Exploring a nanobody interface, mutation by mutation

The target is a bacterial uracil-DNA glycosylase-like domain-containing protein: MKNANVMWVGLSAKKAINAEICAPLHIDTNTGKLVAEIEARCRHASFYKTNLVKFPPLDSKGKLRYPTPEECVLCYPELQVEIQTVNPRVVLLLGNKTATFVLRQIGLQMPKLSYRYRSFEYGGKWYVPIQHPSYIMVYKRKEKNRYVQAVKAVIERLVS

The starting binder is a nanobody, numbered sequentially along its chain: QVQLVESGGGLVQAGDSLRLACAASGITVSTYSMGWFRQAPGKEREYIARILAIGSYTYYADSVKGRYTISRDNAKNTAYLQMNSLKPEDTANYYCAASKLPTANDLEELYNYWGQGTQVTVSS

The two are predicted to dock like this:
Amino acid sequence: MKNANVMWVGLSAKKAINAEICAPLHIDTNTGKLVAEIEARCRHASFYKTNLVKFPPLDSKGKLRYPTPEECVLCYPELQVEIQTVNPRVVLLLGNKTATFVLRQIGLQMPKLSYRYRSFEYGGKWYVPIQHPSYIMVYKRKEKNRYVQAVKAVIERLVS
Amino acid sequence: QVQLVESGGGLVQAGDSLRLACAASGITVSTYSMGWFRQAPGKEREYIARILAIGSYTYYADSVKGRYTISRDNAKNTAYLQMNSLKPEDTANYYCAASKLPTANDLEELYNYWGQGTQVTVSS
Repeated sequence: MKNANVMWVGLSAKKAINAEICAPLHIDTNTGKLVAEIEARCRHASFYKTNLVKFPPLDSKGKLRYPTPEECVLCYPELQVEIQTVNPRVVLLLGNKTATFVLRQIGLQMPKLSYRYRSFEYGGKWYVPIQHPSYIMVYKRKEKNRYVQAVKAVIERLVS
Repeated sequence: QVQLVESGGGLVQAGDSLRLACAASGITVSTYSMGWFRQAPGKEREYIARILAIGSYTYYADSVKGRYTISRDNAKNTAYLQMNSLKPEDTANYYCAASKLPTANDLEELYNYWGQGTQVTVSS
């Protein structure tokens, strides 16, 4: 039985080695390291990590691409079961594509992101779109500490 | 009527290999995500591995990664778990499970059908 009060939801699996999928937000990635830093600073929170799309979407050359809307729809029922079973208080939606899709499924619109995160209550849970950690590390490195503090703050406010 | 029947369990020594089979009827193994779970005495059932309906991608629990391989044979409608370098802590009842979802996860709740289990005992 897996229980956690905070769920991280990324967009898709990123790679497979001999058909074996790598774990979401793995510590060996820059994204996973930033997530681990945030998690280490949060008190009274426990974490579950997943993706909307459970396989790596590849183009005809075998390179990672964005998932199609159809692939998101195909995988969404599994995400719904994960959310129900894990029963988190807070669902962090990582990046624009993930958040736009999931919020639409529950009748909501993706807001413009800042470091004051909007939170949406649905079915007794808080859905919170935030920037994907990889976006911060690639494009907003000077703002990393601000991002860490903002995400920590919203987690701690909503889990209590 | 859906049935999953595990076989291939038994008593082996540490370092041995063993191959479990899960023969399915009432479903087509190639269109379901197949998973293996185990339960040691006095412990909760734990996820081991799964093979997705989509793309036959595989996932493994950290405790078995590198030692176990999940596969399937569509012609025989059977899923397999190859277990190498067995340790006494691998002693458990092993369950096959099938999910209607094409990308099932490591959560038991995602699996619709379950076998009755096959016992694996690894002596030192």

All structures and binding changes described here are computed predictions, not experimental observations.

The first design carries T58N+E109T. In the binder's CDR2 loop, Thr58 hydrogen-bonds to the backbone of target Ala19 and Ile21, while Glu109 in CDR3 rests against target Thr85. What do these mutations mean for binding?

Prediction: Binding is reduced. No reliable pose emerges, and neither mutation can be singled out as the cause. The starting binder remains the best design so far.

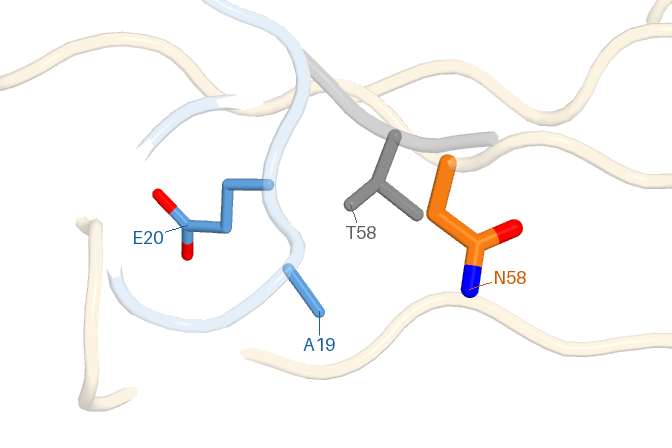
T58N beside target Ala19 and Glu20, with the old side chain in gray, the new one in orange and target residues in blue. Each close-up shows one of several predicted models, with close polar atoms joined by dashes; the text counts only contacts that most of the models share.

Ile54 in CDR2 lies against the target's Phe55 and Leu74. Is binding diminished in the I54A design?

Prediction: Yes, it is diminished, and the binder cannot be placed with confidence. Alanine is probably too short to cover this hydrophobic patch, so Ile54 stays.

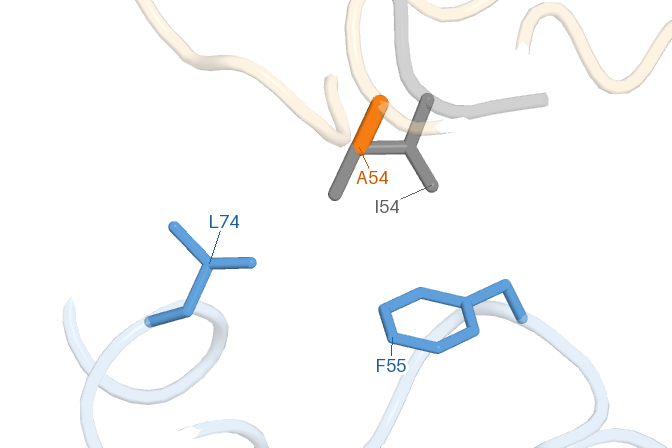
I54A with target Phe55 and Leu74.

Asn105 in CDR3 hydrogen-bonds to target Tyr48 and Glu82, and through its backbone to Glu78. If N105T were made, would binding suffer?

Prediction: No, it would improve. Threonine gives up those bonds and nestles against target Lys54 and Glu82, while binder Thr103 gains a backbone hydrogen bond to Glu78. A more compact residue may let the loop settle better. N105T becomes part of the best design so far.

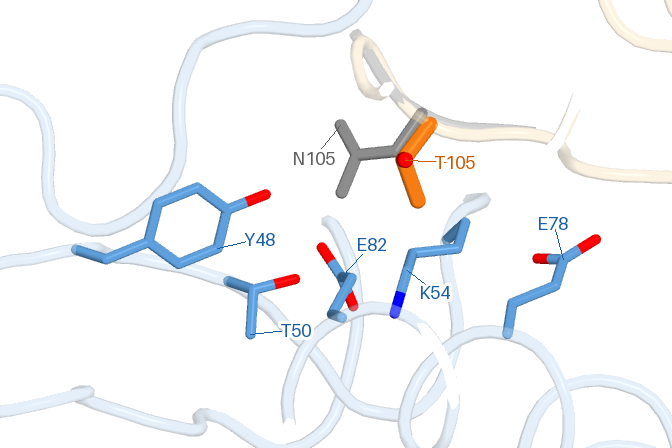
N105T among target Tyr48, Lys54, Glu78 and Glu82.

Tyr57 in CDR2 touches the target's Ala16, Ala19, Ile21, Phe55 and Pro56. Suppose Y57L were introduced. What would happen to binding?

Prediction: It would probably weaken sharply, and no dependable pose is found. Leucine is hydrophobic too, but it presumably cannot span this surface as a broad, flat ring does. Tyr57 is kept.

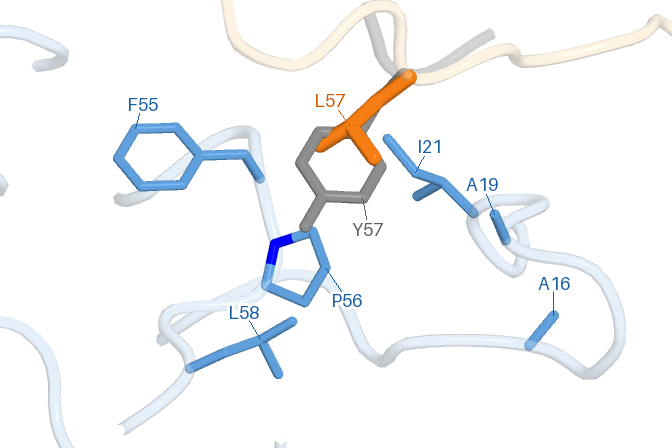
Y57L with target Ala16, Ala19, Ile21, Phe55 and Pro56.

Binder Thr58 pairs its backbone with target Ala19 and Ile21 and offers its hydroxyl to the Ala19 backbone. Leu101 in CDR3 touches Glu78 on a target helix. How does binding respond to T58K+L101F?

Prediction: It is greatly enhanced. Lys58 loses the hydroxyl's bond but preserves the backbone pairing. Phe101 reaches across target Pro77, Glu78 and Val81, and binder Leu107 gains contact with Tyr48. Fuller coverage of the helix is a plausible reason, although this design alone cannot separate the mutations. Both are carried forward.

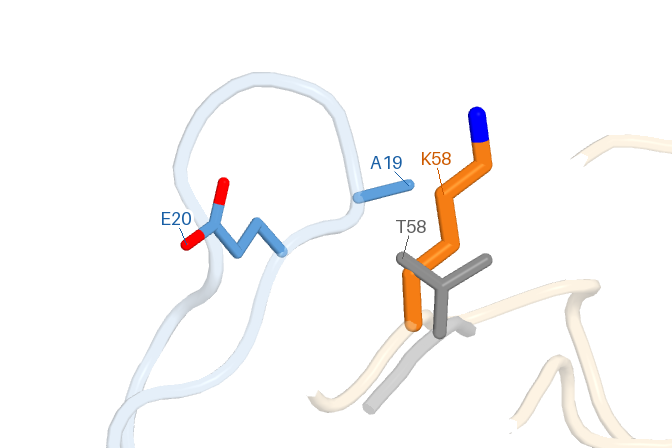
T58K beside target Ala19 and Glu20.

Tyr59 in CDR2 leans on target Ile21 and hydrogen-bonds to the backbone of Lys54, while binder Glu109 touches Thr85. Does Y59F+E109I diminish binding?

Prediction: Yes, severely. Phe59 still meets Ile21 and Ile109 still meets Thr85, but the bond to Lys54 disappears with the hydroxyl. In CDR3, backbone bonding to target Glu78 shifts from Thr103 and Ala104 to Thr105, which loses touch with Glu82. The missing hydroxyl may matter, though either mutation could be responsible. Neither is kept.

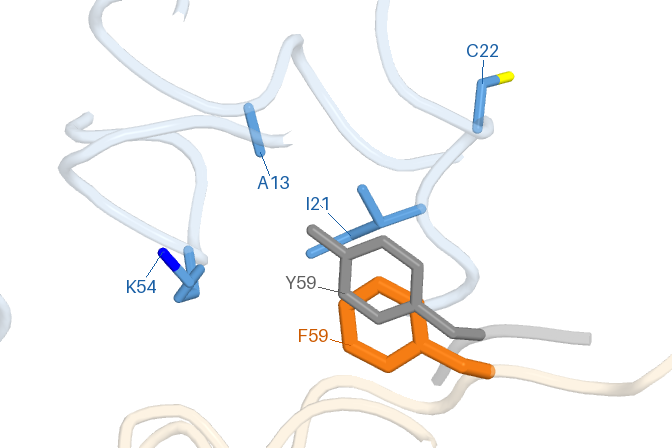
Y59F with target Ala13, Ile21, Cys22 and Lys54.

Ala104 in CDR3 hydrogen-bonds to target Glu78 through its backbone. Would binding suffer with A104S?

Prediction: No, it would hold about steady. Serine makes the same backbone bond, and its small hydroxyl appears to add little. The best design so far retains Ala104.

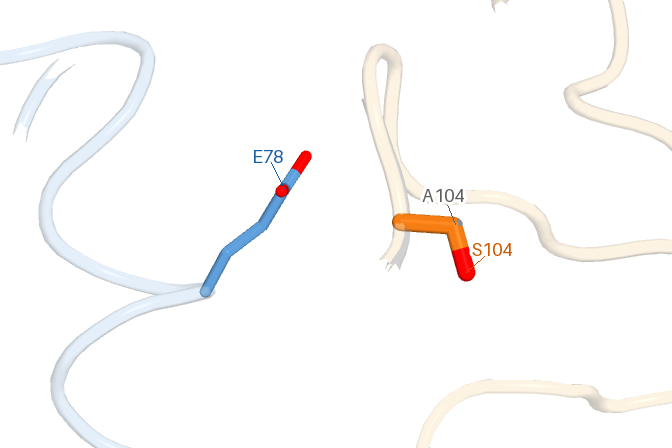
A104S next to target Glu78.

Binder Thr105 sits against target Lys54 and Glu82. Suppose T105G removed its side chain altogether. What would binding do?

Prediction: It would likely improve. Gly105 takes over backbone bonding to target Glu78 from Thr103 and Ala104, and binder Leu110 comes into contact with Glu82. From asparagine to threonine to glycine, each smaller residue is favored, suggesting that room for the loop matters more here than side-chain contacts. Gly105 joins the best design so far.

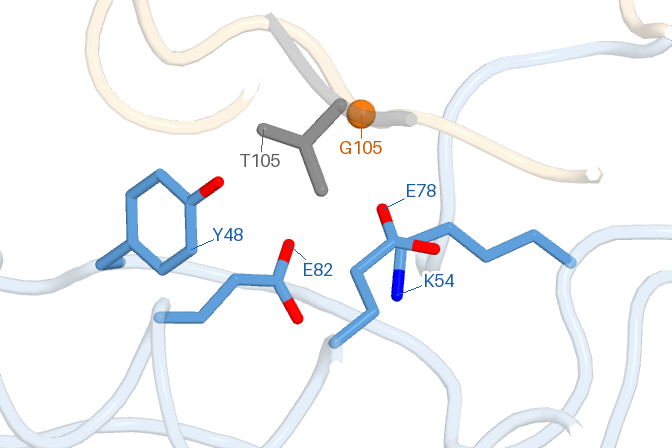
T105G among target Tyr48, Lys54, Glu78 and Glu82.

Binder Tyr57 still covers target Ala16, Ala19, Ile21, Phe55 and Pro56. What is the consequence of Y57N for binding?

Prediction: Binding is greatly reduced. Asparagine only grazes Ile21, Phe55 and Pro56. Binder Ile54 picks up contact with Leu74, but Asp106 loses a hydrogen bond to target Tyr48 and Leu110 leaves Glu82. Since both a smaller polar residue and a smaller hydrophobic one fare badly, the patch seems to need a large ring. Tyr57 stays.

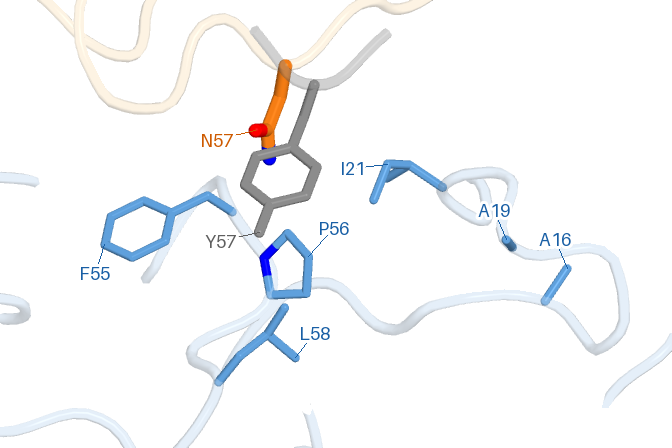
Y57N with target Ala16, Ala19, Ile21, Phe55 and Pro56.

In the best design so far, Tyr59 touches target Ile21 and Ala23 and bonds to the Lys54 backbone. Is binding diminished by Y59H?

Prediction: Yes, it is diminished. Histidine keeps only the Ile21 contact, probably because it is too short to reach Lys54. In the binder's framework, Lys65 gains a salt bridge to target Glu20, but Asp62 loses its hydrogen bond to His26. Binder Leu110 also parts from Glu82. The mutation is dropped.

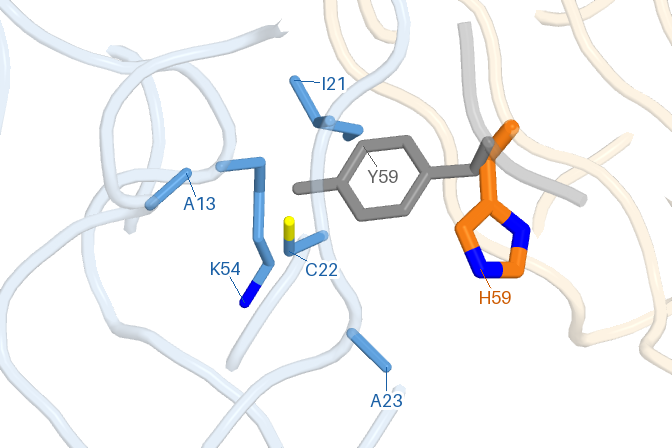
Y59H with target Ile21, Ala23 and Lys54.

Asp106 in CDR3 hydrogen-bonds to Tyr48 on a target strand. If D106Y were made, would binding suffer?

Prediction: Yes, it would suffer. The new ring lies against Tyr48, but the hydrogen bond is gone. A short polar partner apparently suits this spot better than added aromatic surface, and Asp106 is retained.

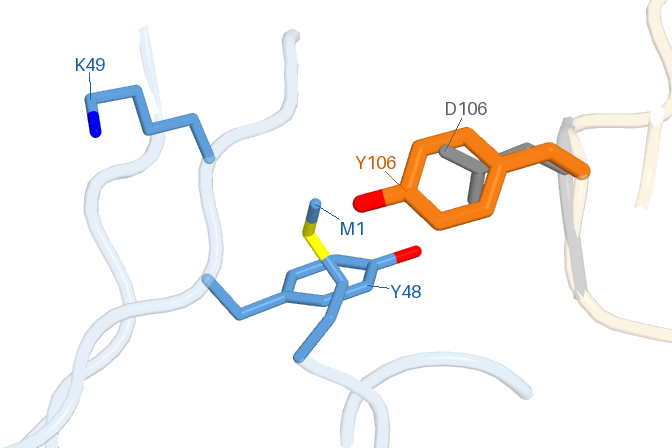
D106Y near target Met1, Tyr48 and Lys49.

Leu52 in CDR2 just brushes target Lys54 and Phe55, while binder Phe101 covers Pro77, Glu78 and Val81. Suppose L52G+F101P were introduced. What would become of binding?

Prediction: It would probably weaken a great deal, and the model settles on no trustworthy pose. Proline removes the aromatic ring and constrains the backbone, while glycine could loosen CDR2. Their effects cannot be told apart, and both are discarded.

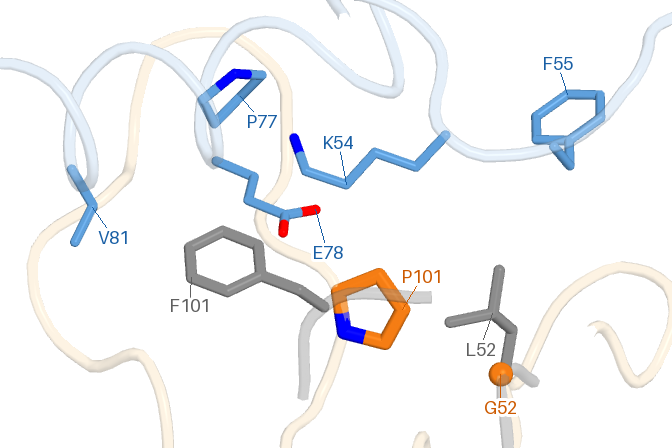
L52G+F101P laid onto the earlier design's pose, with target Lys54, Phe55, Pro77, Glu78 and Val81.

With glycine as its neighbor, binder Ala104 makes only glancing contact with target Glu78. How does A104L affect binding?

Prediction: Binding is greatly reduced. Leu104 actually forms a backbone hydrogen bond to Glu78, so the contacts do not explain the loss. Given that serine is tolerated in an earlier design, bulk may be the difficulty. Ala104 stays.

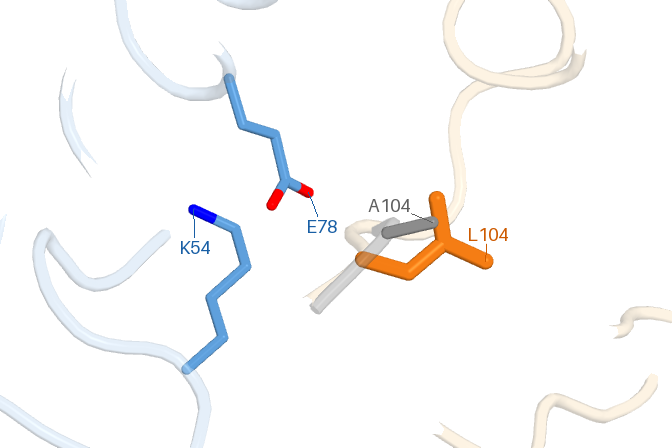
A104L between target Lys54 and Glu78.

Binder Phe101 lies across target Pro77, Glu78 and Val81. Is binding diminished in the F101R design?

Prediction: Yes, greatly. Arginine touches only Glu78 and forms no salt bridge with it, while binder Leu110 loses contact with Glu82. Despite its negative charge, this stretch of helix seems to reward nonpolar coverage, so Phe101 is kept.

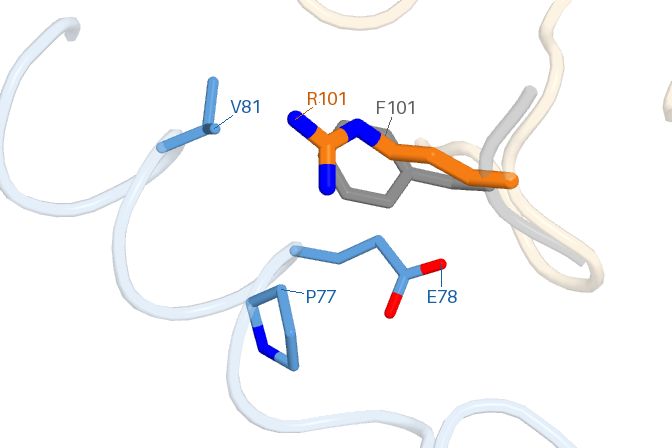
F101R with target Pro77, Glu78 and Val81.

Binder Tyr59 combines contact with target Ile21 and Ala23 with a hydrogen bond to the Lys54 backbone. Would Y59M make binding suffer?

Prediction: Yes, it would. Methionine preserves the nonpolar contacts but not the bond. The links from binder Asp62 to target His26 and from Leu110 to Glu82 also vanish. Every replacement tried for Tyr59 loses the Lys54 bond and fares worse, which points to a role for the hydroxyl. Tyr59 remains.

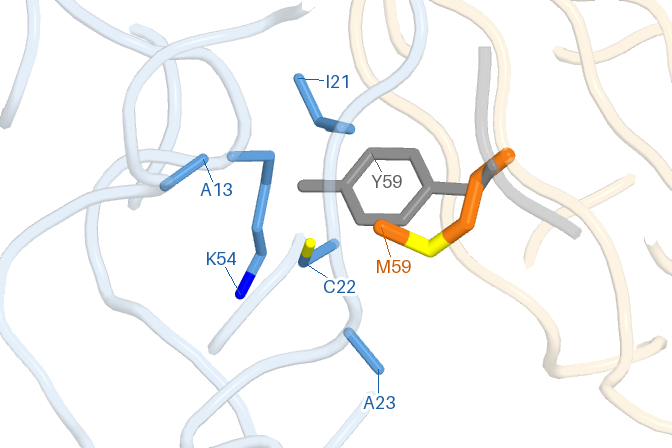
Y59M with target Ile21, Ala23 and Lys54.

Binder Lys58 pairs its backbone with target Ala19 and Ile21. Suppose K58T restored the original threonine. What would happen to binding?

Prediction: Probably little change at all. The pairing persists, and the hydroxyl's bond to the Ala19 backbone returns without evident benefit. This suggests that L101F supplies most of the earlier gain from T58K+L101F. Lys58 stays in place.

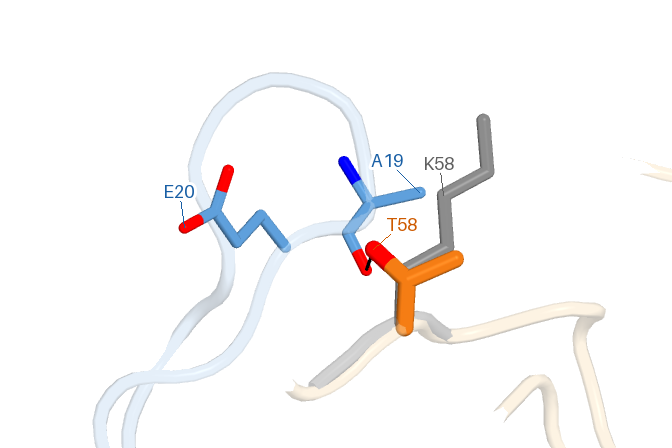
K58T beside target Ala19 and Glu20.

The best design overall carries T58K+L101F+N105G relative to the start. It has a confidently modelled interface and is predicted to bind far better than the starting nanobody: QVQLVESGGGLVQAGDSLRLACAASGITVSTYSMGWFRQAPGKEREYIARILAIGSYKYYADSVKGRYTISRDNAKNTAYLQMNSLKPEDTANYYCAASKFPTAGDLEELYNYWGQGTQVTVSS

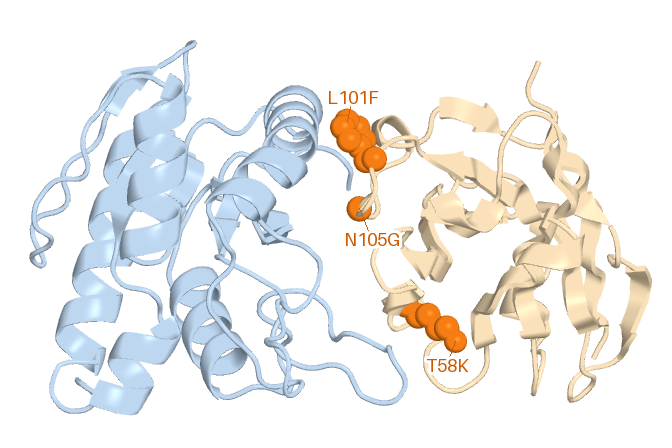
The whole final complex, with the target in pale blue, the binder in pale orange and the side chains that differ from the start as orange spheres.

The predictions favor a binder that holds the target's loops with CDR2 and its helical face with CDR3. In CDR2, they favor tyrosine at 57 to cover target Ala16, Ala19, Ile21, Phe55 and Pro56, and tyrosine at 59 to touch Ile21 and Ala23 while bonding to the Lys54 backbone. Position 54 does better with hydrophobic isoleucine than with alanine beside target Phe55. Position 58 appears to work through its backbone and accepts either lysine or threonine.

In CDR3, they favor phenylalanine at 101 over target Pro77, Glu78 and Val81, a small residue at 104, glycine at 105 with its backbone bonded to Glu78, and aspartate at 106 as a partner for Tyr48. Binder Pro102, Thr103, Leu107 and Leu110 also line the modelled interface, although no design tests alternatives to them.

The changes to avoid, on these predictions, are shrinking binder Ile54 or Tyr57, giving up the hydrogen bonds of Tyr59 or Asp106, adding bulk at 104 or 105, and trading the ring at 101 for arginine merely because an acidic target residue lies nearby.